The target was an acylphosphatase from Pseudomonadota.

Target sequence: MSEHRSVAIIVRGRVQGVGYRAWTKGVAEARGLAGTVRNRQDGSVEAHLAGPAEAVAAVIEACRQGPPGARVEDLTVSDRAASSPAAGTRGVQILPTA

Starting binder sequence: QRPPIDVEPNLSSELLPDGRVRASIGLAVDDHDAYQEVVAPRRERAAVAELFLRLLERELGRPVSPRFAERVRRFFRR

All structures and binding effects described here came from computation, and none from measurement.

The first round made D33→E in the binder's third strand. D33 packed against the target's G19, R21 and A22, hydrogen-bonded to the backbone of Y20, R21 and A22, and formed a salt bridge with R21. Versus the starting design, the mutant was predicted to bind far worse, and it could not be placed reliably on the target. Those target residues begin a helix, where exposed backbone NH groups welcome a carboxylate. Glutamate kept the charge, but its extra methylene probably put it out of register.

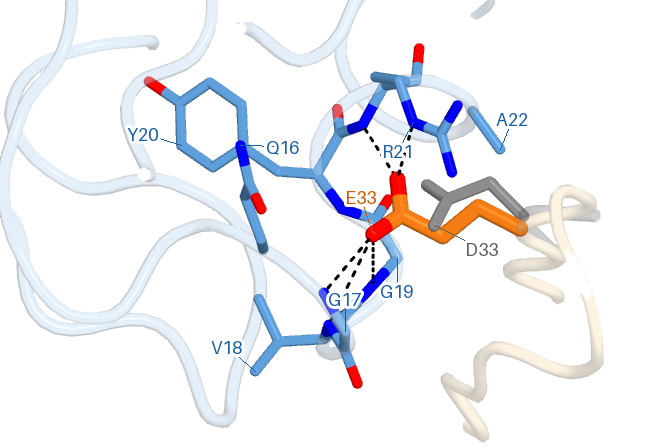
D33→E beside target residues Q16 through A22, with the old side chain in gray, the new one in orange and the target in blue. Each close-up shows one of several predicted models, with close polar atoms joined by dashes; the description keeps to bonds found in a majority of the models.

Next came D31→N, at a binder loop residue that hydrogen-bonded to the target's T97. The predicted outcome was a steep decline in binding, with no dependable model of the complex. Asparagine is nearly the same shape as aspartate, so the missing negative charge was the likely cause.

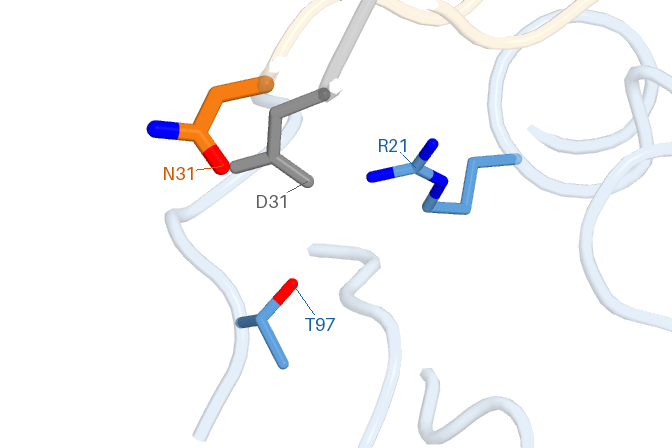
D31→N with the target's R21 and T97.

V29, in the binder's second strand, had no consistent contact with the target. With V29→G, the modelled association deteriorated sharply, and the binder's position became uncertain. Valine favors strands and glycine loosens them, so the mutation may have unsettled the structure that presents D31 and D33.

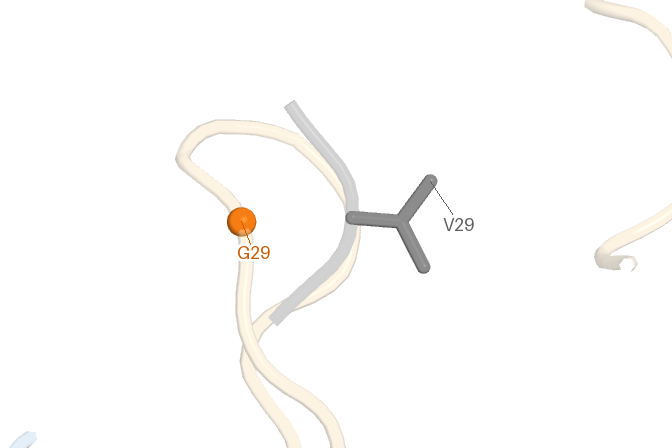
V29→G, with no target residue near enough to draw.

In the same strand, S24→N replaced a serine that only grazed the target's P68. Predicted affinity declined from that of the starting design, and no trustworthy arrangement emerged. So faint a contact did not explain the loss, though the larger amide may have fitted the strand poorly.

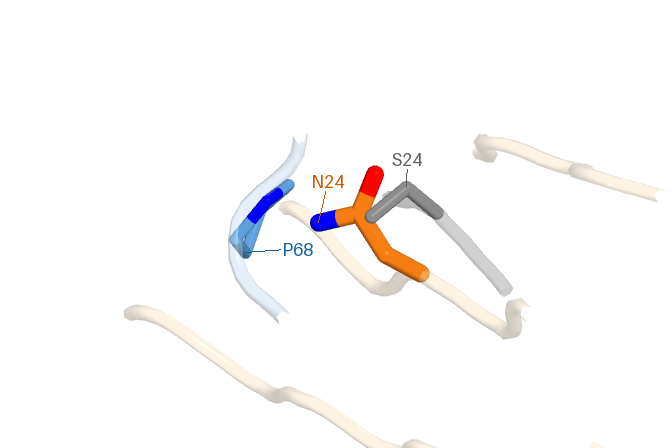
S24→N next to the target's P68.

Y35, in the binder's third strand, lay against A22 and W23 of the target helix and P67 and P68 of a nearby loop. Should Y35→M be made, the prediction ran, recognition of the target would deteriorate badly. The methionine variant had no well-defined binding mode. Proline and tryptophan rings pack well against a flat aromatic face, which a flexible chain presumably could not imitate, even a hydrophobic one.

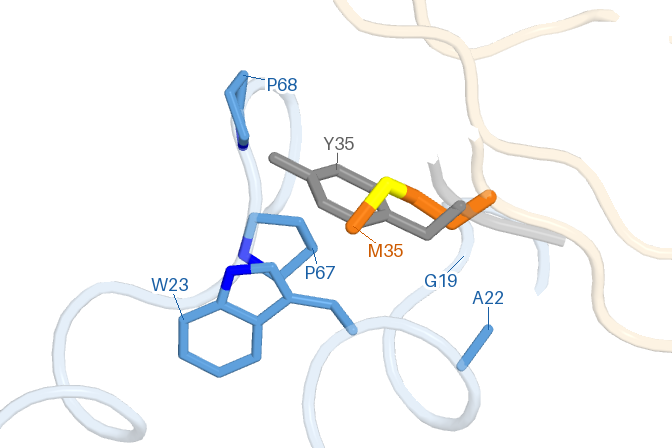
Y35→M among the target's G19, A22, W23, P67 and P68.

The following round evaluated Y35→R at that same ring-lined patch. This binder was predicted to bind much more weakly than the starting design, and its placement was unreliable. Arginine has a flat tip, but it likely lost the ring packing while bringing a charge into largely nonpolar surroundings.

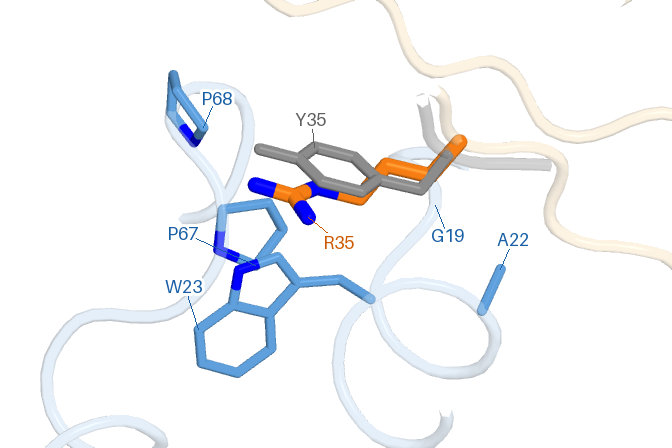
Y35→R laid onto the earlier design's pose, with the target's G19, A22, W23, P67 and P68.

D31→Q returned to the binder aspartate that bonded to the target's T97. Versus the starting design, it bound worse in the prediction. The glutamine merely brushed the target's R21 and P96, and the bond to T97 was gone. The loss was milder than with asparagine, but both neutral amides fell short, which suggested a preference for a carboxylate here.

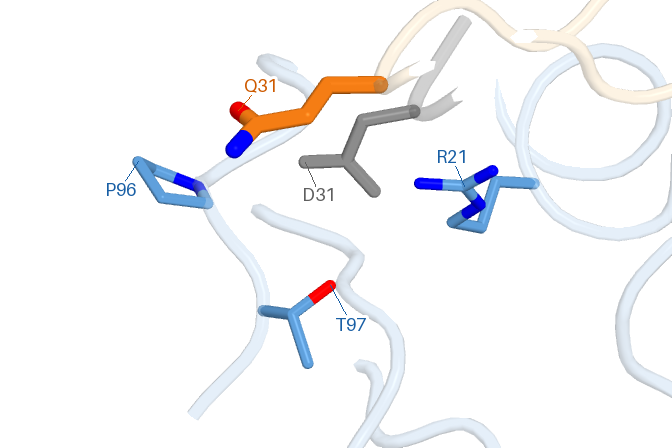
D31→Q with the target's R21, P96 and T97.

The binder was then given A34→L, between D33 and Y35, where alanine lightly touched the target's G19 and A22. The computed outcome was a decline in binding, without a convincing model of the complex. Leucine's bulk may have disturbed how this strand lay against the target helix.

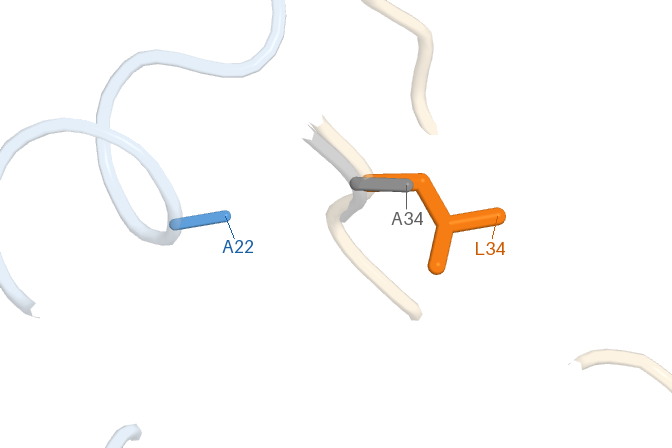
A34→L near the target's A22.

P3 sat in a loop near the binder's N-terminus and made no lasting contact with the target. With P3→R, the predicted association seemed to hold. The arginine did not engage the target either, which probably explained why so different a side chain was tolerated. With no gain, the mutation was not kept.

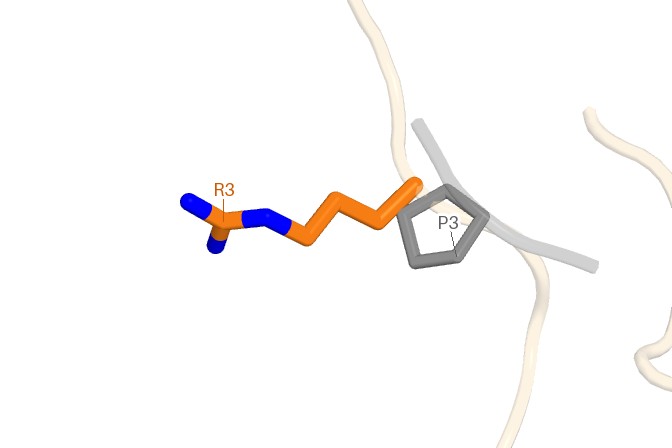
P3→R, with no target residue within drawing range.

D33→Y put an aromatic ring in place of the binder aspartate that held the target's Y20–A22 backbone and paired with R21. Predicted affinity fell far below that of the starting design, and the complex could not be modelled with confidence. Tyrosine was probably too large for the site, and its hydroxyl a poor stand-in for a carboxylate.

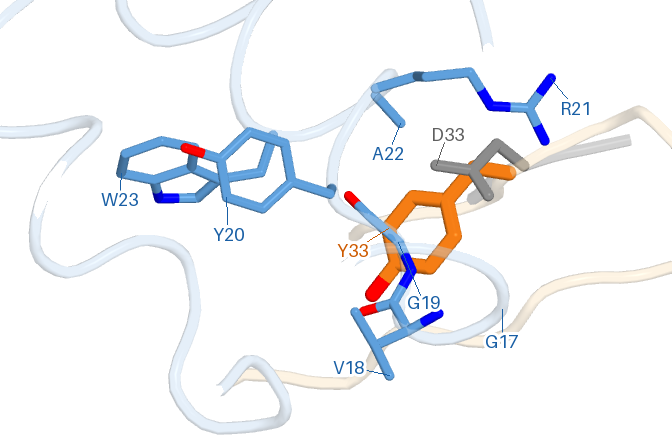
D33→Y laid onto the earlier design's pose, with target residues G17 through W23.

D33→K reversed the charge facing that same backbone and the target's R21. Recognition was expected to deteriorate severely, and no clear binding mode was found. Lysine cannot accept hydrogen bonds from backbone NH groups, and it would likely be repelled by both the arginine and the positive end of the helix.

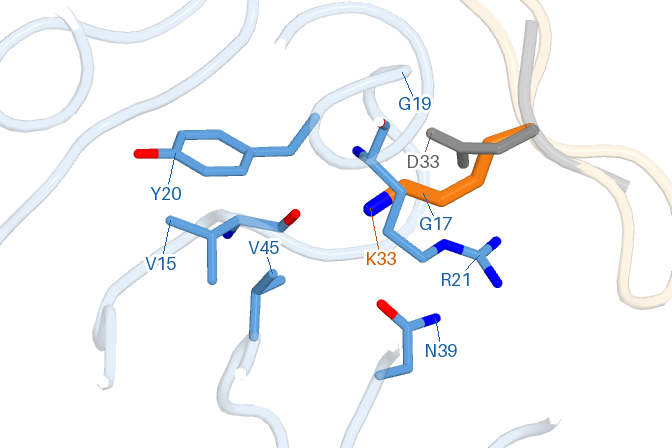
D33→K laid onto the earlier design's pose, with target residues including G19, Y20, R21 and N39.

The run then evaluated L27→N in the binder's second strand, where leucine skimmed the target's G17, V18 and G19. This binder was predicted to bind more weakly than the starting design, and its position on the target was unresolved. A polar amide may have given up nonpolar packing, either with that loop or within the binder itself.

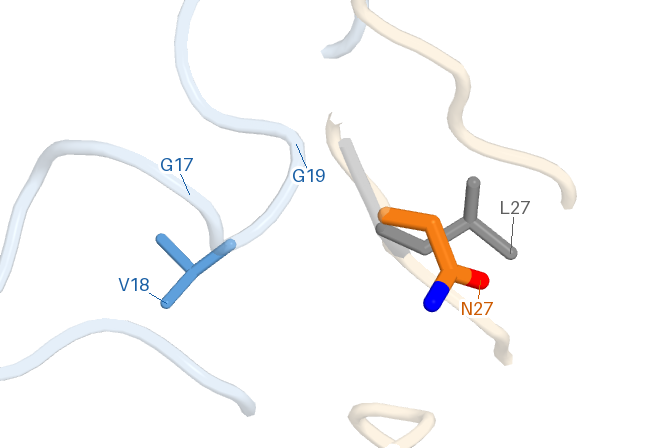
L27→N beside the target's G17, V18 and G19.

L27→V put a shorter hydrophobic residue at that light contact with the target's G17–G19. Versus the starting design, it was computed to bind far worse, again without a reliable placement. Since valine fared worse than asparagine, greasiness alone could not be the requirement. Leucine's length and shape probably mattered, and valine's branching close to the backbone may have been especially awkward.

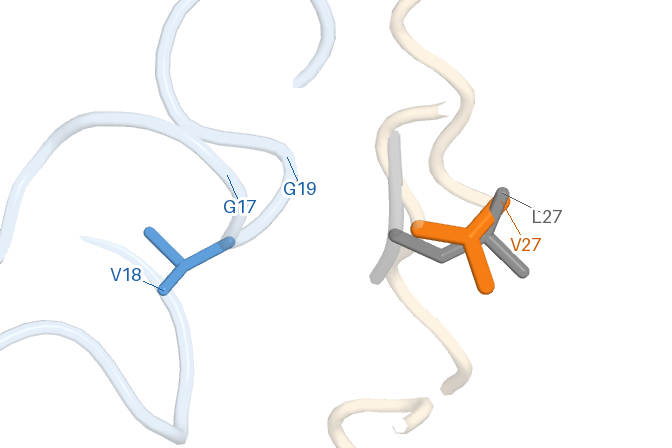
L27→V beside the target's G17, V18 and G19.

In the binder's first strand, N10→H changed a residue that packed against the target's V18 and G69. The predicted outcome was an improvement in binding. Histidine touched the same residues, so no new partner accounted for the gain, though its flat ring may have covered them more snugly. N10→H was carried forward in what became the best design so far.

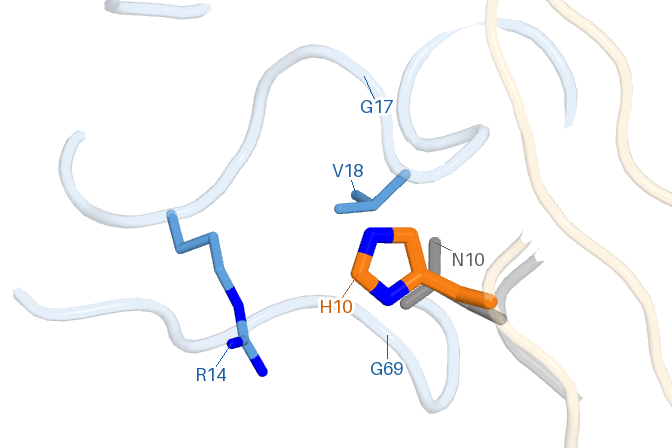
N10→H with the target's R14, G17, V18 and G69.

Y35→R was then tried alongside H10, in a design whose tyrosine contacted the target's G19 as well as A22, W23, P67 and P68. With this mutation, the modelled association deteriorated greatly relative to the best design so far, and the binder had no dependable placement. H10 evidently did not compensate for losing the aromatic ring, and Y35 stayed.

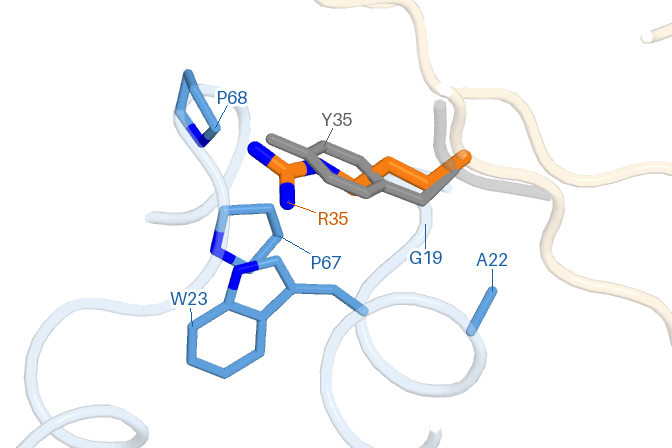
Y35→R in the H10 binder, laid onto the earlier design's pose, with the target's G19, A22, W23, P67 and P68.

D33→N preserved the size of the binder aspartate, which still held the target's Y20–A22 backbone and the R21 side chain, but removed its charge. Predicted affinity dropped far below that of the best design so far, leaving the complex poorly defined. Asparagine cannot form the salt bridge and swaps an accepting oxygen for a donor, so the right length was apparently not enough.

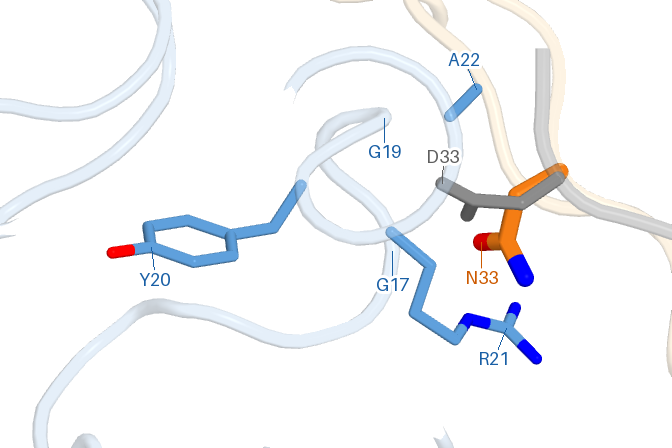
D33→N laid onto the earlier design's pose, with the target's G17, G19, Y20, R21 and A22.

D33→E was also tested with H10 present, altering the same backbone bonds and salt bridge to the target's R21. Recognition was predicted to deteriorate drastically from the best design so far, and no credible placement appeared. Taken with the asparagine result, this implied that the site needed aspartate's charge and its short reach together. D33 was retained.

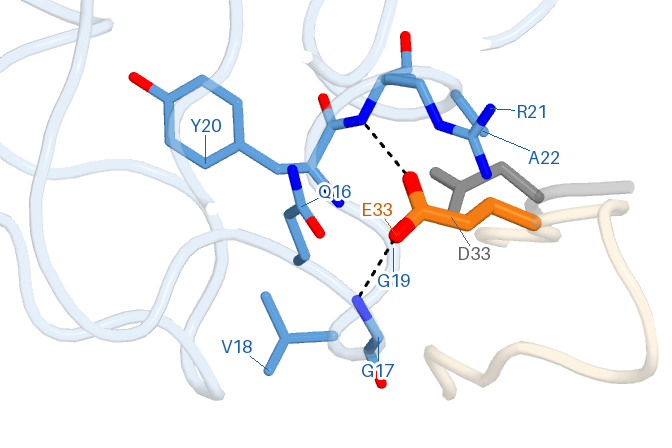
D33→E in the H10 binder, with target residues Q16 through A22.

The next round evaluated A28→Q in the binder's second strand, where alanine rested against the target's G17. This binder was predicted to bind much more strongly than the best design so far. Glutamine kept that packing and added hydrogen bonds to the G17 backbone and to the target's R21. Its amide can both donate and accept, and it was apparently long enough to reach polar groups that alanine had left unused. A28→Q joined N10→H in the best design so far.

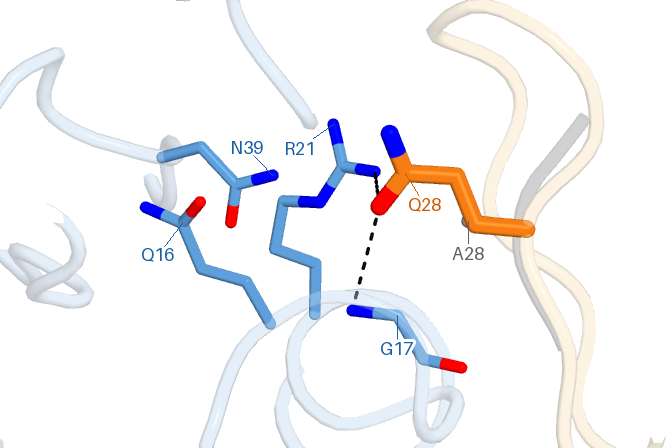
A28→Q with the target's Q16, G17, R21 and N39.

H32→E changed the binder residue between D31 and D33, which made only a glancing contact with the target's R21. Versus the best design so far, it was predicted to bind better, and it was kept. The glutamate's contact with R21 was just as marginal, so direct interactions did not explain the gain. Extra negative charge in the arginine's neighborhood may have helped from a distance.

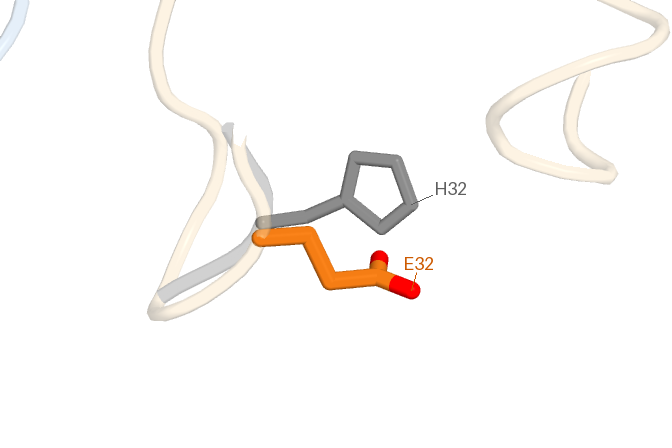
H32→E, with no target residue close enough to show.

The best design overall therefore carried N10→H/A28→Q/H32→E. It was predicted to bind far better than the starting design, with a confidently modelled interface.

Final binder sequence: QRPPIDVEPHLSSELLPDGRVRASIGLQVDDEDAYQEVVAPRRERAAVAELFLRLLERELGRPVSPRFAERVRRFFRR

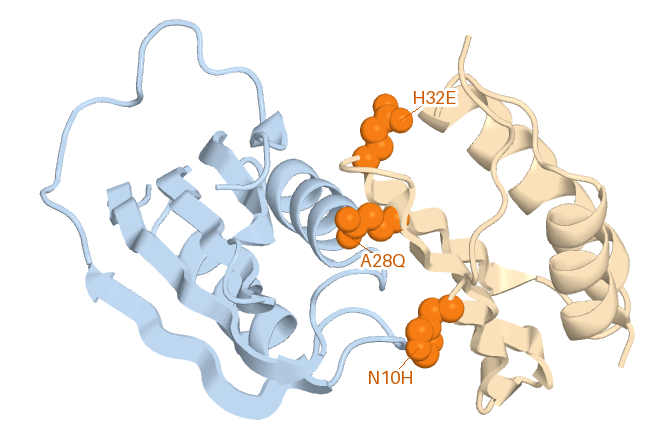
The whole final complex, with the target in pale blue, the binder in pale orange and the side chains that differ from the start as orange spheres.

In that model, the binder's Q28 also hydrogen-bonded to the target's N39. The binder's D31 bonded to both the side chain and the backbone of the target's T97, and engaged R21 through a salt bridge and its own backbone. The target's R21 was thus shared among Q28, D31 and D33.

For this target, the predictions favored acidic and polar side chains around R21, next to close packing on the nonpolar patch. Binder position 33 needed a short carboxylate at the start of the target's Y20–W23 helical turn, and longer, neutral, aromatic and positive replacements all cost heavily. Aspartate was also preferred over either amide at 31, facing T97 and R21. Glutamine at 28 supplied a long hydrogen-bonding side chain for G17, R21 and N39, and glutamate at 32 was favored despite its slight contact.

On the nonpolar side, the predictions favored tyrosine at binder position 35 against the target's A22, W23, P67 and P68, and histidine at 10 against V18 and G69. The binder's S12 also packed on P68, but was never varied. The changes to avoid were any loss or repositioning of the charge at 33, neutralizing 31, and flexible or charged substitutes for the ring at 35. The binder's S24, L27, V29 and A34 were also best left as they were, since every replacement tried there weakened predicted binding even though they touched the target lightly or not at all.